Recognition of Pseudomonas CsgC by a nanobody

A protein surface built largely from β-strands poses an awkward chemical problem. Its exposed side chains lie close together, so a binder that covers the nonpolar ones must also accommodate their polar and charged neighbours, which give up water at a cost. The curli assembly protein CsgC from Pseudomonas presented such a surface to a designed nanobody.

The target sequence was: MIDVSQLSLSIDAQRHGEAVLIRPQLQSPTPLTLQYRMTVRQSSASGTSSINQSGDLQSGAAGSLVTLSMPSGASCQVHLQVFQDDKLLKEADSDCE

The starting nanobody was: QVQLQESGGGLVQAGGSLRLSCTTSGRLSDNYILSWFRQAPGEEREFVGAIILEVDETYYADSVKGRFTISRDNAKNTFYLQMNSLKTEDTAVYYCAAVLIESVVNAKDDYYWGQGTQVTVSS

Co-folded model of the target and the binder:
């Protein structure tokens, strides 16, 4: 069993022009790899959309970069979950400033 | 530490095409974003488009989507802005820029800029 209290889960999300760059981050005192799911919900004048990404997230390493188009006036919310053996261990939320 | 040089600007009639080039001082690693910006007289510099090297994806301002395309040639350390269906409102000085992805995600303004190249679209 992983000691969840020692995991640190975070989301880096920043705009560059009309793109937003989003990177999940996992920190742990011992190296480990967890499965993750990241959901990005975007709201704009043309409506709402949702992007789902999943894969493996290794502690201490930068996660896979997700990018999306973010026109002026759009907003977004990011939800990140990590799992071991299909069991949810930890989750985090961020906006796309 | 990173030097950029634009070329390919000039005078073109509306509806025409022009390709800009940006040559970097060496092969940039995949942790860079390469971007085009433009600035018309009396206006602030505005985003045109970018290629995010880590994911090899391109993004464009709404005003240029469908008309402008970014591509690159790693062997020449060069990336391009292909501008088609040009309009008089595309007239501006065009700048290429490079910035580390980590600088962007850390909200740092550590851009490397080229000197700019003038594009003039006549009617």

All structures and outcomes here were computed, with each verdict resting on a model's assessment of a predicted interface and none on an experiment. Each variant was made from the best design so far, called the incumbent, and compared with it. Residues are numbered sequentially along each chain, not by an antibody convention, and every mutation was in the binder. The starting design could not be placed reliably on CsgC, so its contacts were unknown.

Variant 1. The mutation I52Y, in CDR2, was predicted to weaken binding. A branched aliphatic side chain gave way to a larger aromatic one bearing a hydroxyl group. The ring may have been hard to accommodate, but neither design had a dependable binding geometry in which to check this. The starting design remained the incumbent.

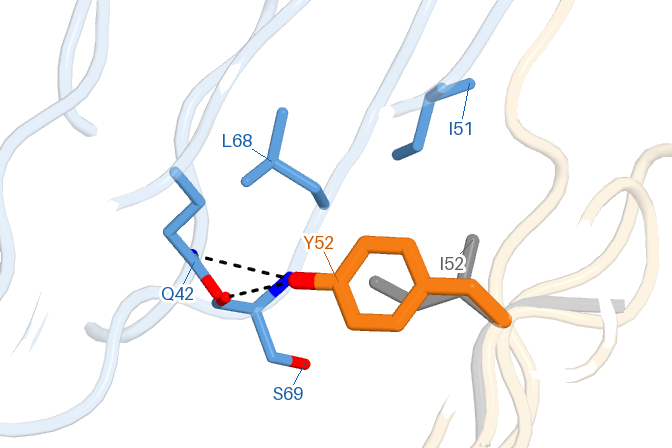
I52Y near target Q42, I51, L68 and S69, with the old binder laid onto the new pose; in the close-ups, the old side chain is gray, the new one orange and target residues blue. Dashes in these pictures mark polar contacts in a single prediction; some don't hold up in repeat predictions, and the text doesn't count them.

Variant 2. E54Q, also in CDR2, left predicted affinity about the same. Glutamine kept the length of glutamate while removing its charge, and the new side chain only grazed target L65. The charge seemed to matter little in this background, and the mutation was not kept.

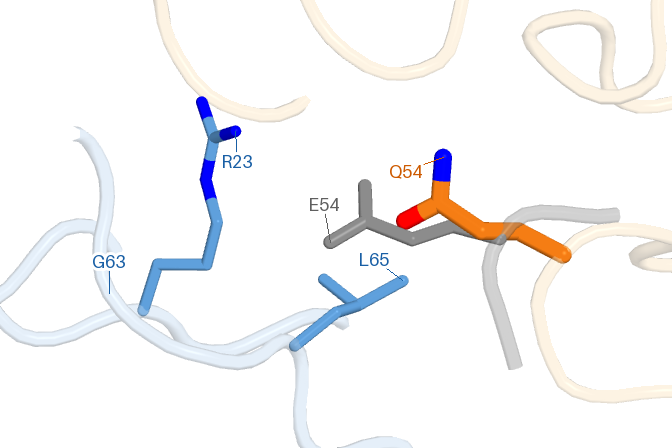
E54Q with target R23, G63 and L65.

Variant 3. With I52T, predicted affinity was lower. Threonine preserved the branching of isoleucine but was smaller and more polar, and the complex remained uncertain. Since tyrosine had also fared poorly, a medium-sized aliphatic group appeared to suit this position, and I52 stayed.

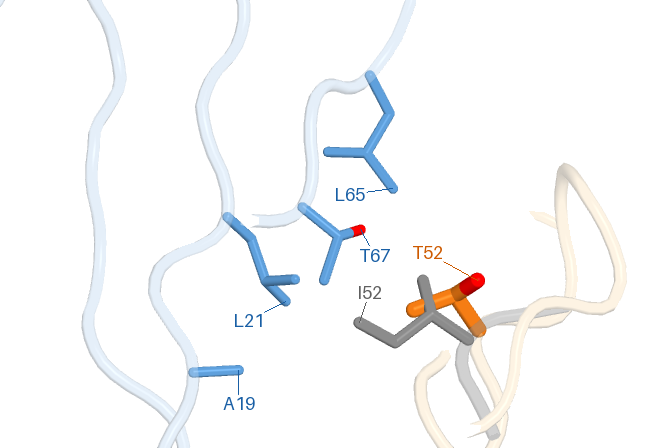
I52T with target A19, L21, L65 and T67.

Variant 4. The predicted effect of E54W was negative. A flexible acid became a bulky indole, and no trustworthy arrangement of the two proteins emerged. Because glutamine had been tolerated, size or hydrophobicity was a likelier cause than loss of charge. The variant was set aside.

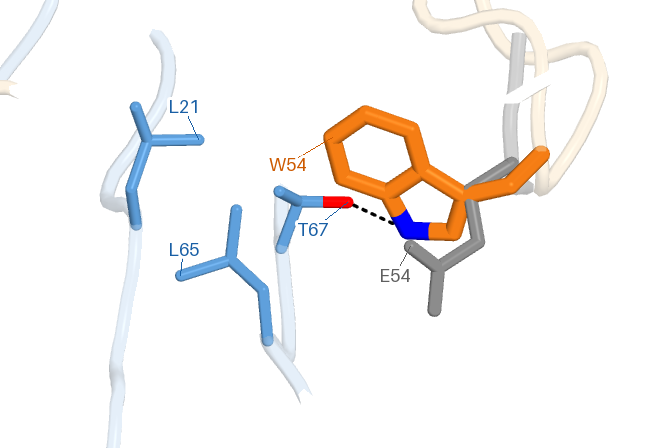
E54W with target L21, L65 and T67, the old binder superposed on the new pose.

Variant 5. A107G, in CDR3, made no appreciable difference to predicted binding. Removing the methyl group would have allowed the backbone more freedom, but the nanobody's placement was as unresolved afterwards as before. Alanine was retained.

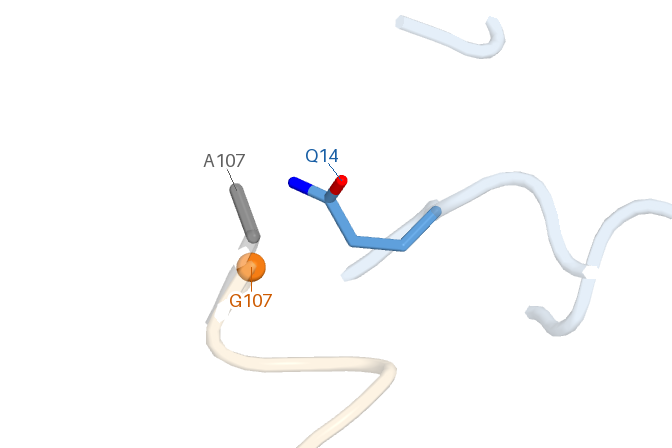
A107G beside target Q14.

Variant 6. For V99I, near the beginning of CDR3, the predicted effect was neutral. The side chain grew by one carbon and made only glancing contact with target H16, probably burying too little surface to matter. The incumbent was unchanged.

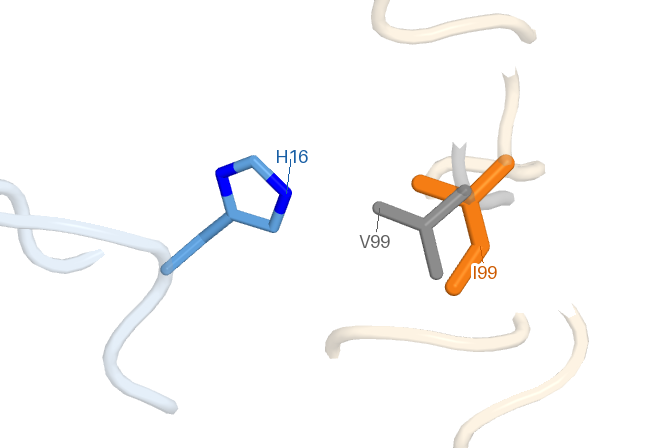
V99I beside target H16.

Variant 7. The CDR3 mutation V105Q was predicted neither to strengthen nor to weaken binding. A short nonpolar side chain became a longer amide without settling how the nanobody sat on CsgC, so there were no contacts to interpret. Valine stayed.

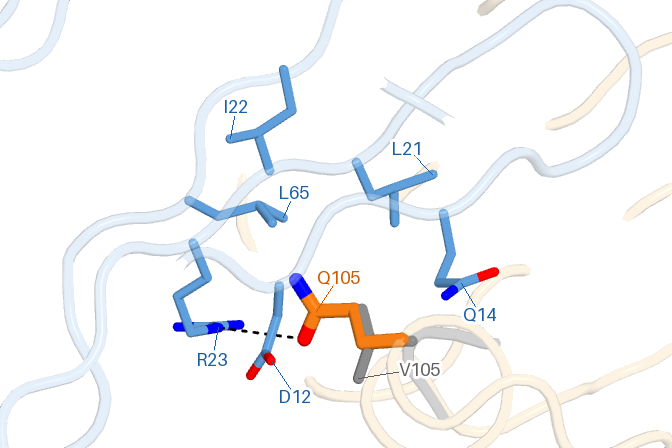
V105Q with target D12, Q14, L21, I22, R23 and L65.

Variant 8. D109R, in CDR3, was predicted to strengthen binding. The complex now had a defined geometry, in which R109 formed hydrogen bonds to target Q14 and to the backbone of target R15. Arginine carries hydrogen-bond donors at the end of a long side chain, whereas aspartate is short and offers acceptors, so reach and donor capacity plausibly explained the gain. This variant became the incumbent.

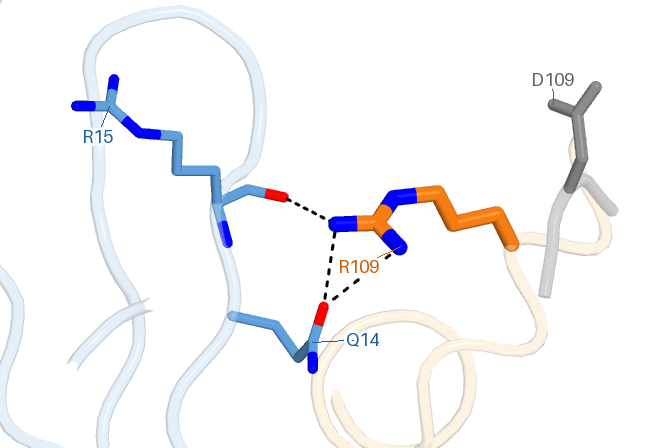
D109R with target Q14 and R15.

Variant 9. Predicted affinity was essentially unchanged by E54D. In the incumbent, binder E54 formed a salt bridge with target R23 and lay against target L65. The shorter aspartate lost the bridge and only brushed L65, which suggested that this ion pair contributed little on balance. Glutamate was kept.

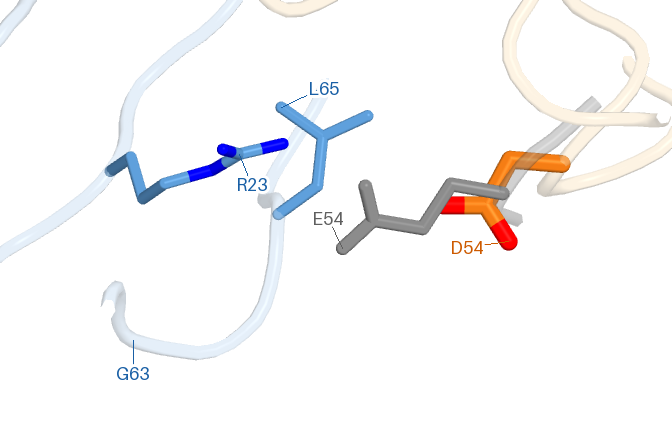
E54D with target R23, G63 and L65.

Variant 10. With E102D, in CDR3, predicted affinity was much lower. Binder E102 had rested against target R23 and formed a salt bridge with it; after the mutation, the nanobody could no longer be positioned reliably. The charge was conserved, so the extra methylene of glutamate was probably needed to reach and pack against the arginine. The same shortening thus had very different consequences for two acids sharing a partner. E102 was retained.

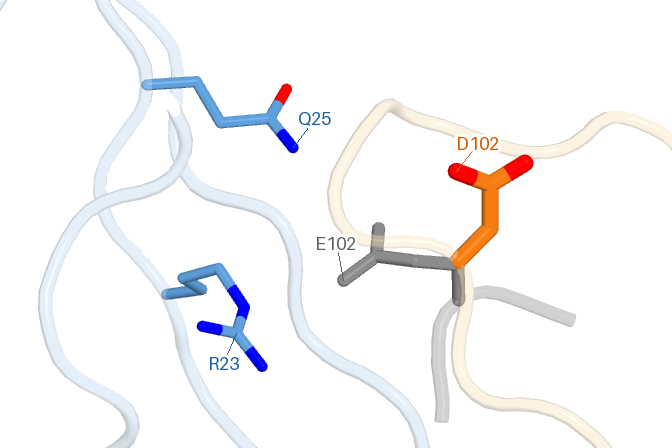
E102D with target R23 and Q25.

Variant 11. R109Y had a strongly negative predicted effect. The geometry that had included hydrogen bonds to target Q14 and the R15 backbone gave way to an uncertain one. A rigid ring with a single hydroxyl presumably could not stand in for a flexible chain ending in several donors. Arginine stayed.

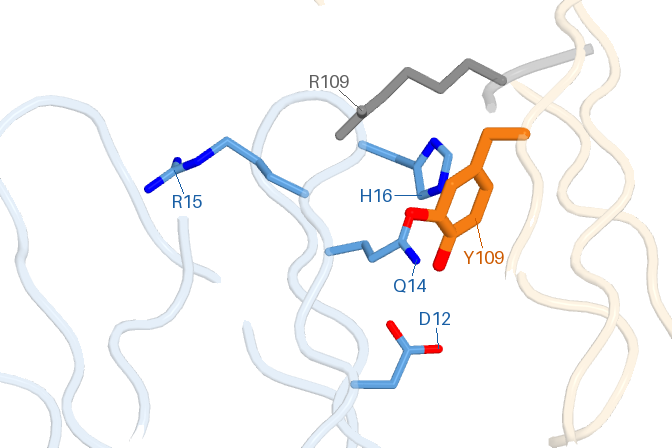
R109Y with target D12, Q14, R15 and H16.

Variant 12. Predicted affinity was higher with E57N, in CDR2. Binder E57 had been hydrogen-bonded to target T67, which the asparagine scarcely reached, while elsewhere binder framework residue F37 came to rest on target H16. The local contacts did not explain the improvement, although a small shift of the nanobody or a lower cost of desolvating a neutral side chain might have contributed. E57N joined D109R in the incumbent.

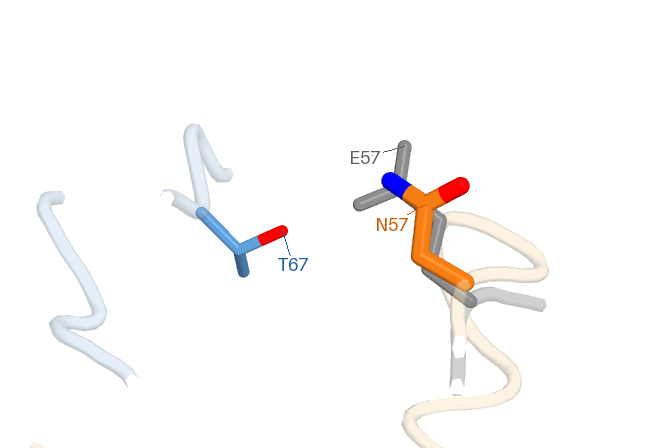
E57N beside target T67.

Variant 13. I101T, in CDR3, was predicted to weaken binding greatly. Isoleucine had spanned target L21 and L65; threonine kept L21, lost L65 and formed a hydrogen bond to target R23. Target Q14 gained a hydrogen bond from the binder's L100 backbone and packing from its R109. However, binder V55 left target L65, binder Y59 lost its hydrogen bond to the target T67 backbone, and binder E102 lost its salt bridge to R23. The new contacts apparently could not repay the loss of nonpolar packing and the wider disturbance. I101 was kept.

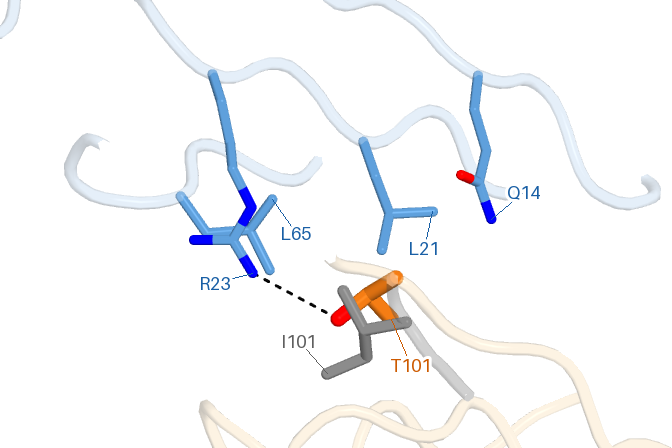
I101T with target Q14, L21, R23 and L65.

Variant 14. A107L lowered predicted affinity. Alanine and leucine both lay against target Q14, so the contacts offered no clear explanation. Together with the tolerance of glycine, the result suggested that a small residue was preferable beside this polar target side chain. The incumbent stood.

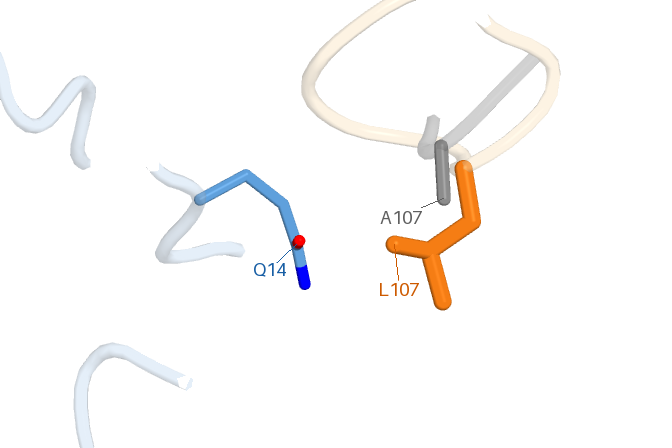
A107L beside target Q14.

Variant 15. For E54L, the predicted effect was negative. Leucine could not maintain the salt bridge to target R23 and made only marginal contact with target L65. Binder V55 also lost its packing on L65, and binder Y59 its hydrogen bond to the target T67 backbone. With glutamine and aspartate tolerated but tryptophan and leucine disfavored, position 54 seemed to need polarity more than the bridge itself. The mutation was dropped.

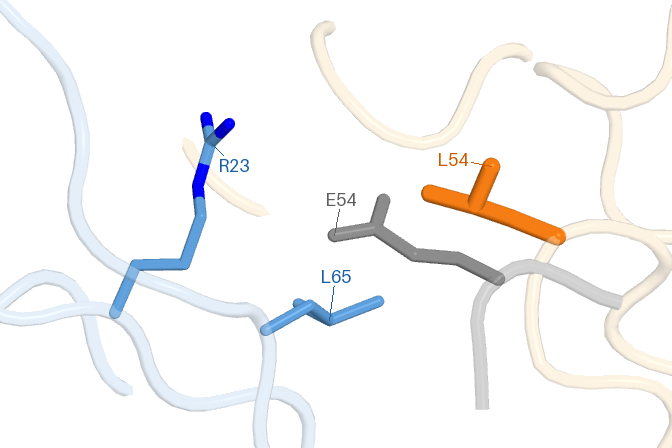
E54L with target R23 and L65.

Variant 16. R109Y, now made in the incumbent carrying N57, was again predicted to weaken binding severely. Arginine had still been bonded to target Q14 and the R15 backbone, and tyrosine again left the complex ill defined. The gain in CDR2 had apparently not made those bonds dispensable, and R109 remained.

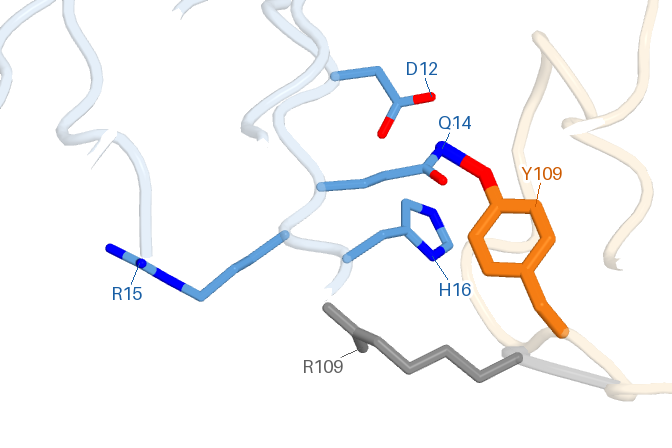
R109Y with target D12, Q14, R15 and H16 drawn around it.

Variant 17. With V105L, predicted affinity was much higher. Valine had touched only target D12, whereas leucine also reached target L21 and R23. In CDR2, binder N57 gained a hydrogen bond to target T67, and binder Y59 gained one to the backbone of target L68. The longer hydrocarbon probably filled space between the target's leucine and the aliphatic stem of its arginine, seating the nanobody more closely. Glutamine had brought no benefit, albeit in the starting background, so nonpolar character may have mattered alongside length. V105L was carried forward.

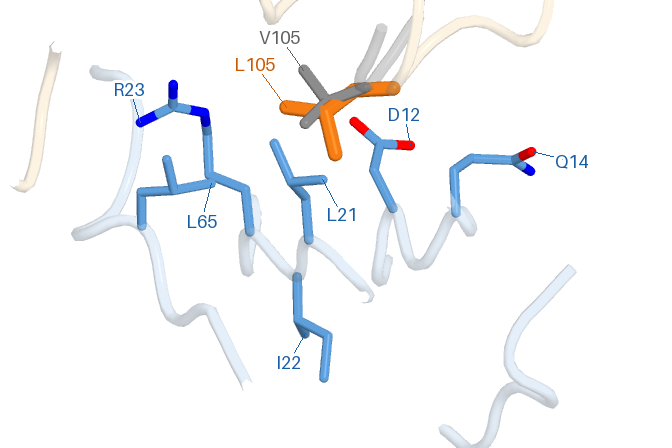
V105L with target D12, Q14, L21, I22, R23 and L65.

Variant 18. R109E was predicted to weaken binding. Glutamate replaced neither the hydrogen bond to target Q14 nor that to the R15 backbone, and found no lasting partner of its own. Binder F37 also lost contact with target H16. Like aspartate and tyrosine before it, glutamate lacked the extended donor group that this position seemed to require. The incumbent kept R109.

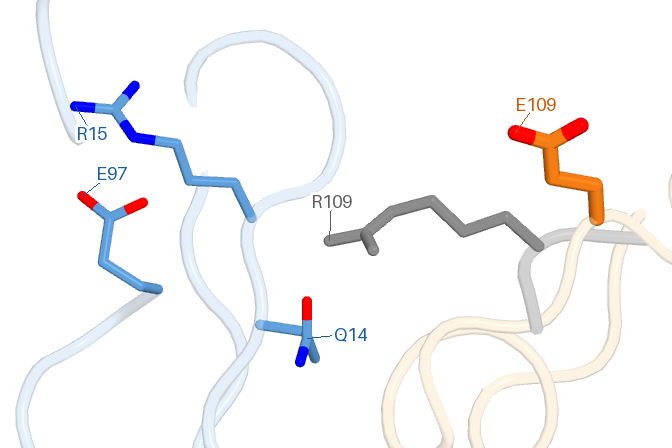
R109E with target Q14, R15 and E97.

Variant 19. The CDR1 mutation S35L had a large negative predicted effect. Serine had been hydrogen-bonded to target H16, against which leucine could only pack. Binder Y59 gained a hydrogen bond to that histidine and binder V104 packed against it, but binder I33, F37 and V55 lost their respective contacts with target L21, H16 and T67. The added bulk probably crowded the histidine and shifted the surfaces out of register. Serine was retained.

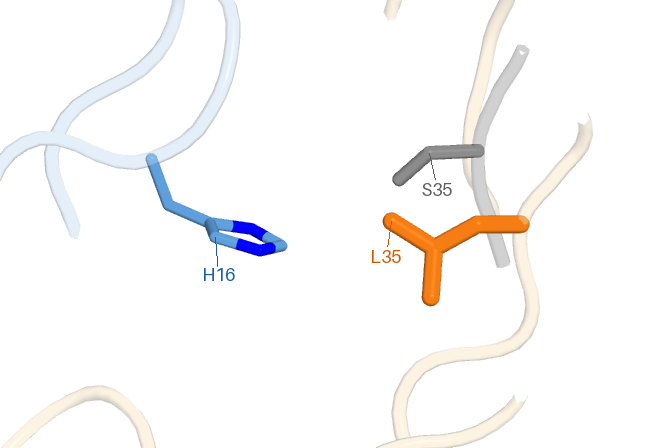
S35L beside target H16.

The best design overall was variant 17, which combined D109R, E57N and V105L. Its predicted affinity was far higher than that of the starting nanobody, and its interface was modelled with confidence.

Its sequence was: QVQLQESGGGLVQAGGSLRLSCTTSGRLSDNYILSWFRQAPGEEREFVGAIILEVDNTYYADSVKGRFTISRDNAKNTFYLQMNSLKTEDTAVYYCAAVLIESVLNAKRDYYWGQGTQVTVSS

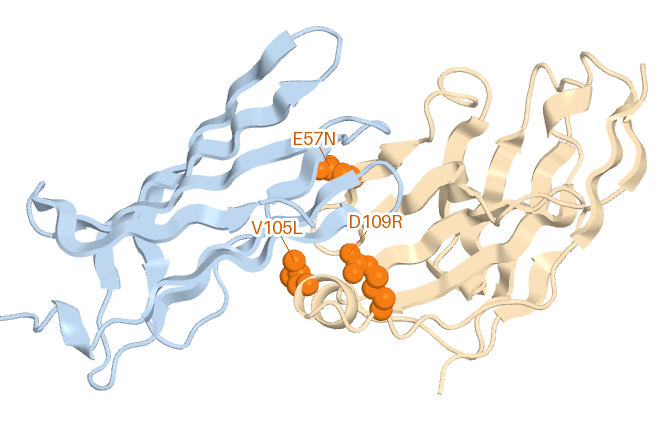
The whole final complex, with CsgC in pale blue, the nanobody in pale orange and the side chains that differ from the start as orange spheres.

Taken together, the predictions favored a binder that covered target L21 and L65 with aliphatic side chains. Binder I101 spanned both, I33, I52 and L105 met L21, and V55 met L65. Fit appeared to count as well as hydrophobicity, since leucine served much better than valine at binder position 105.

Around this patch, they favored polar groups of suitable reach: arginine at binder position 109 for target Q14 and the R15 backbone, glutamate at 102 for target R23, and a small serine at 35 for target H16, which binder I33, F37 and Y111 also contacted. Binder Y59 bonded to the backbone of target T67 and L68, and binder F47 covered target G17 and E18, although neither binder residue was varied. Neutral asparagine was preferred to glutamate at binder position 57, while position 54 accepted the polar alternatives tried.

The changes to avoid in the binder, according to the predictions, were added bulk at 35 or 107, hydrophobic residues at 54, threonine or tyrosine at 52, threonine at 101, a shorter acid at 102, and an acid or tyrosine at 109.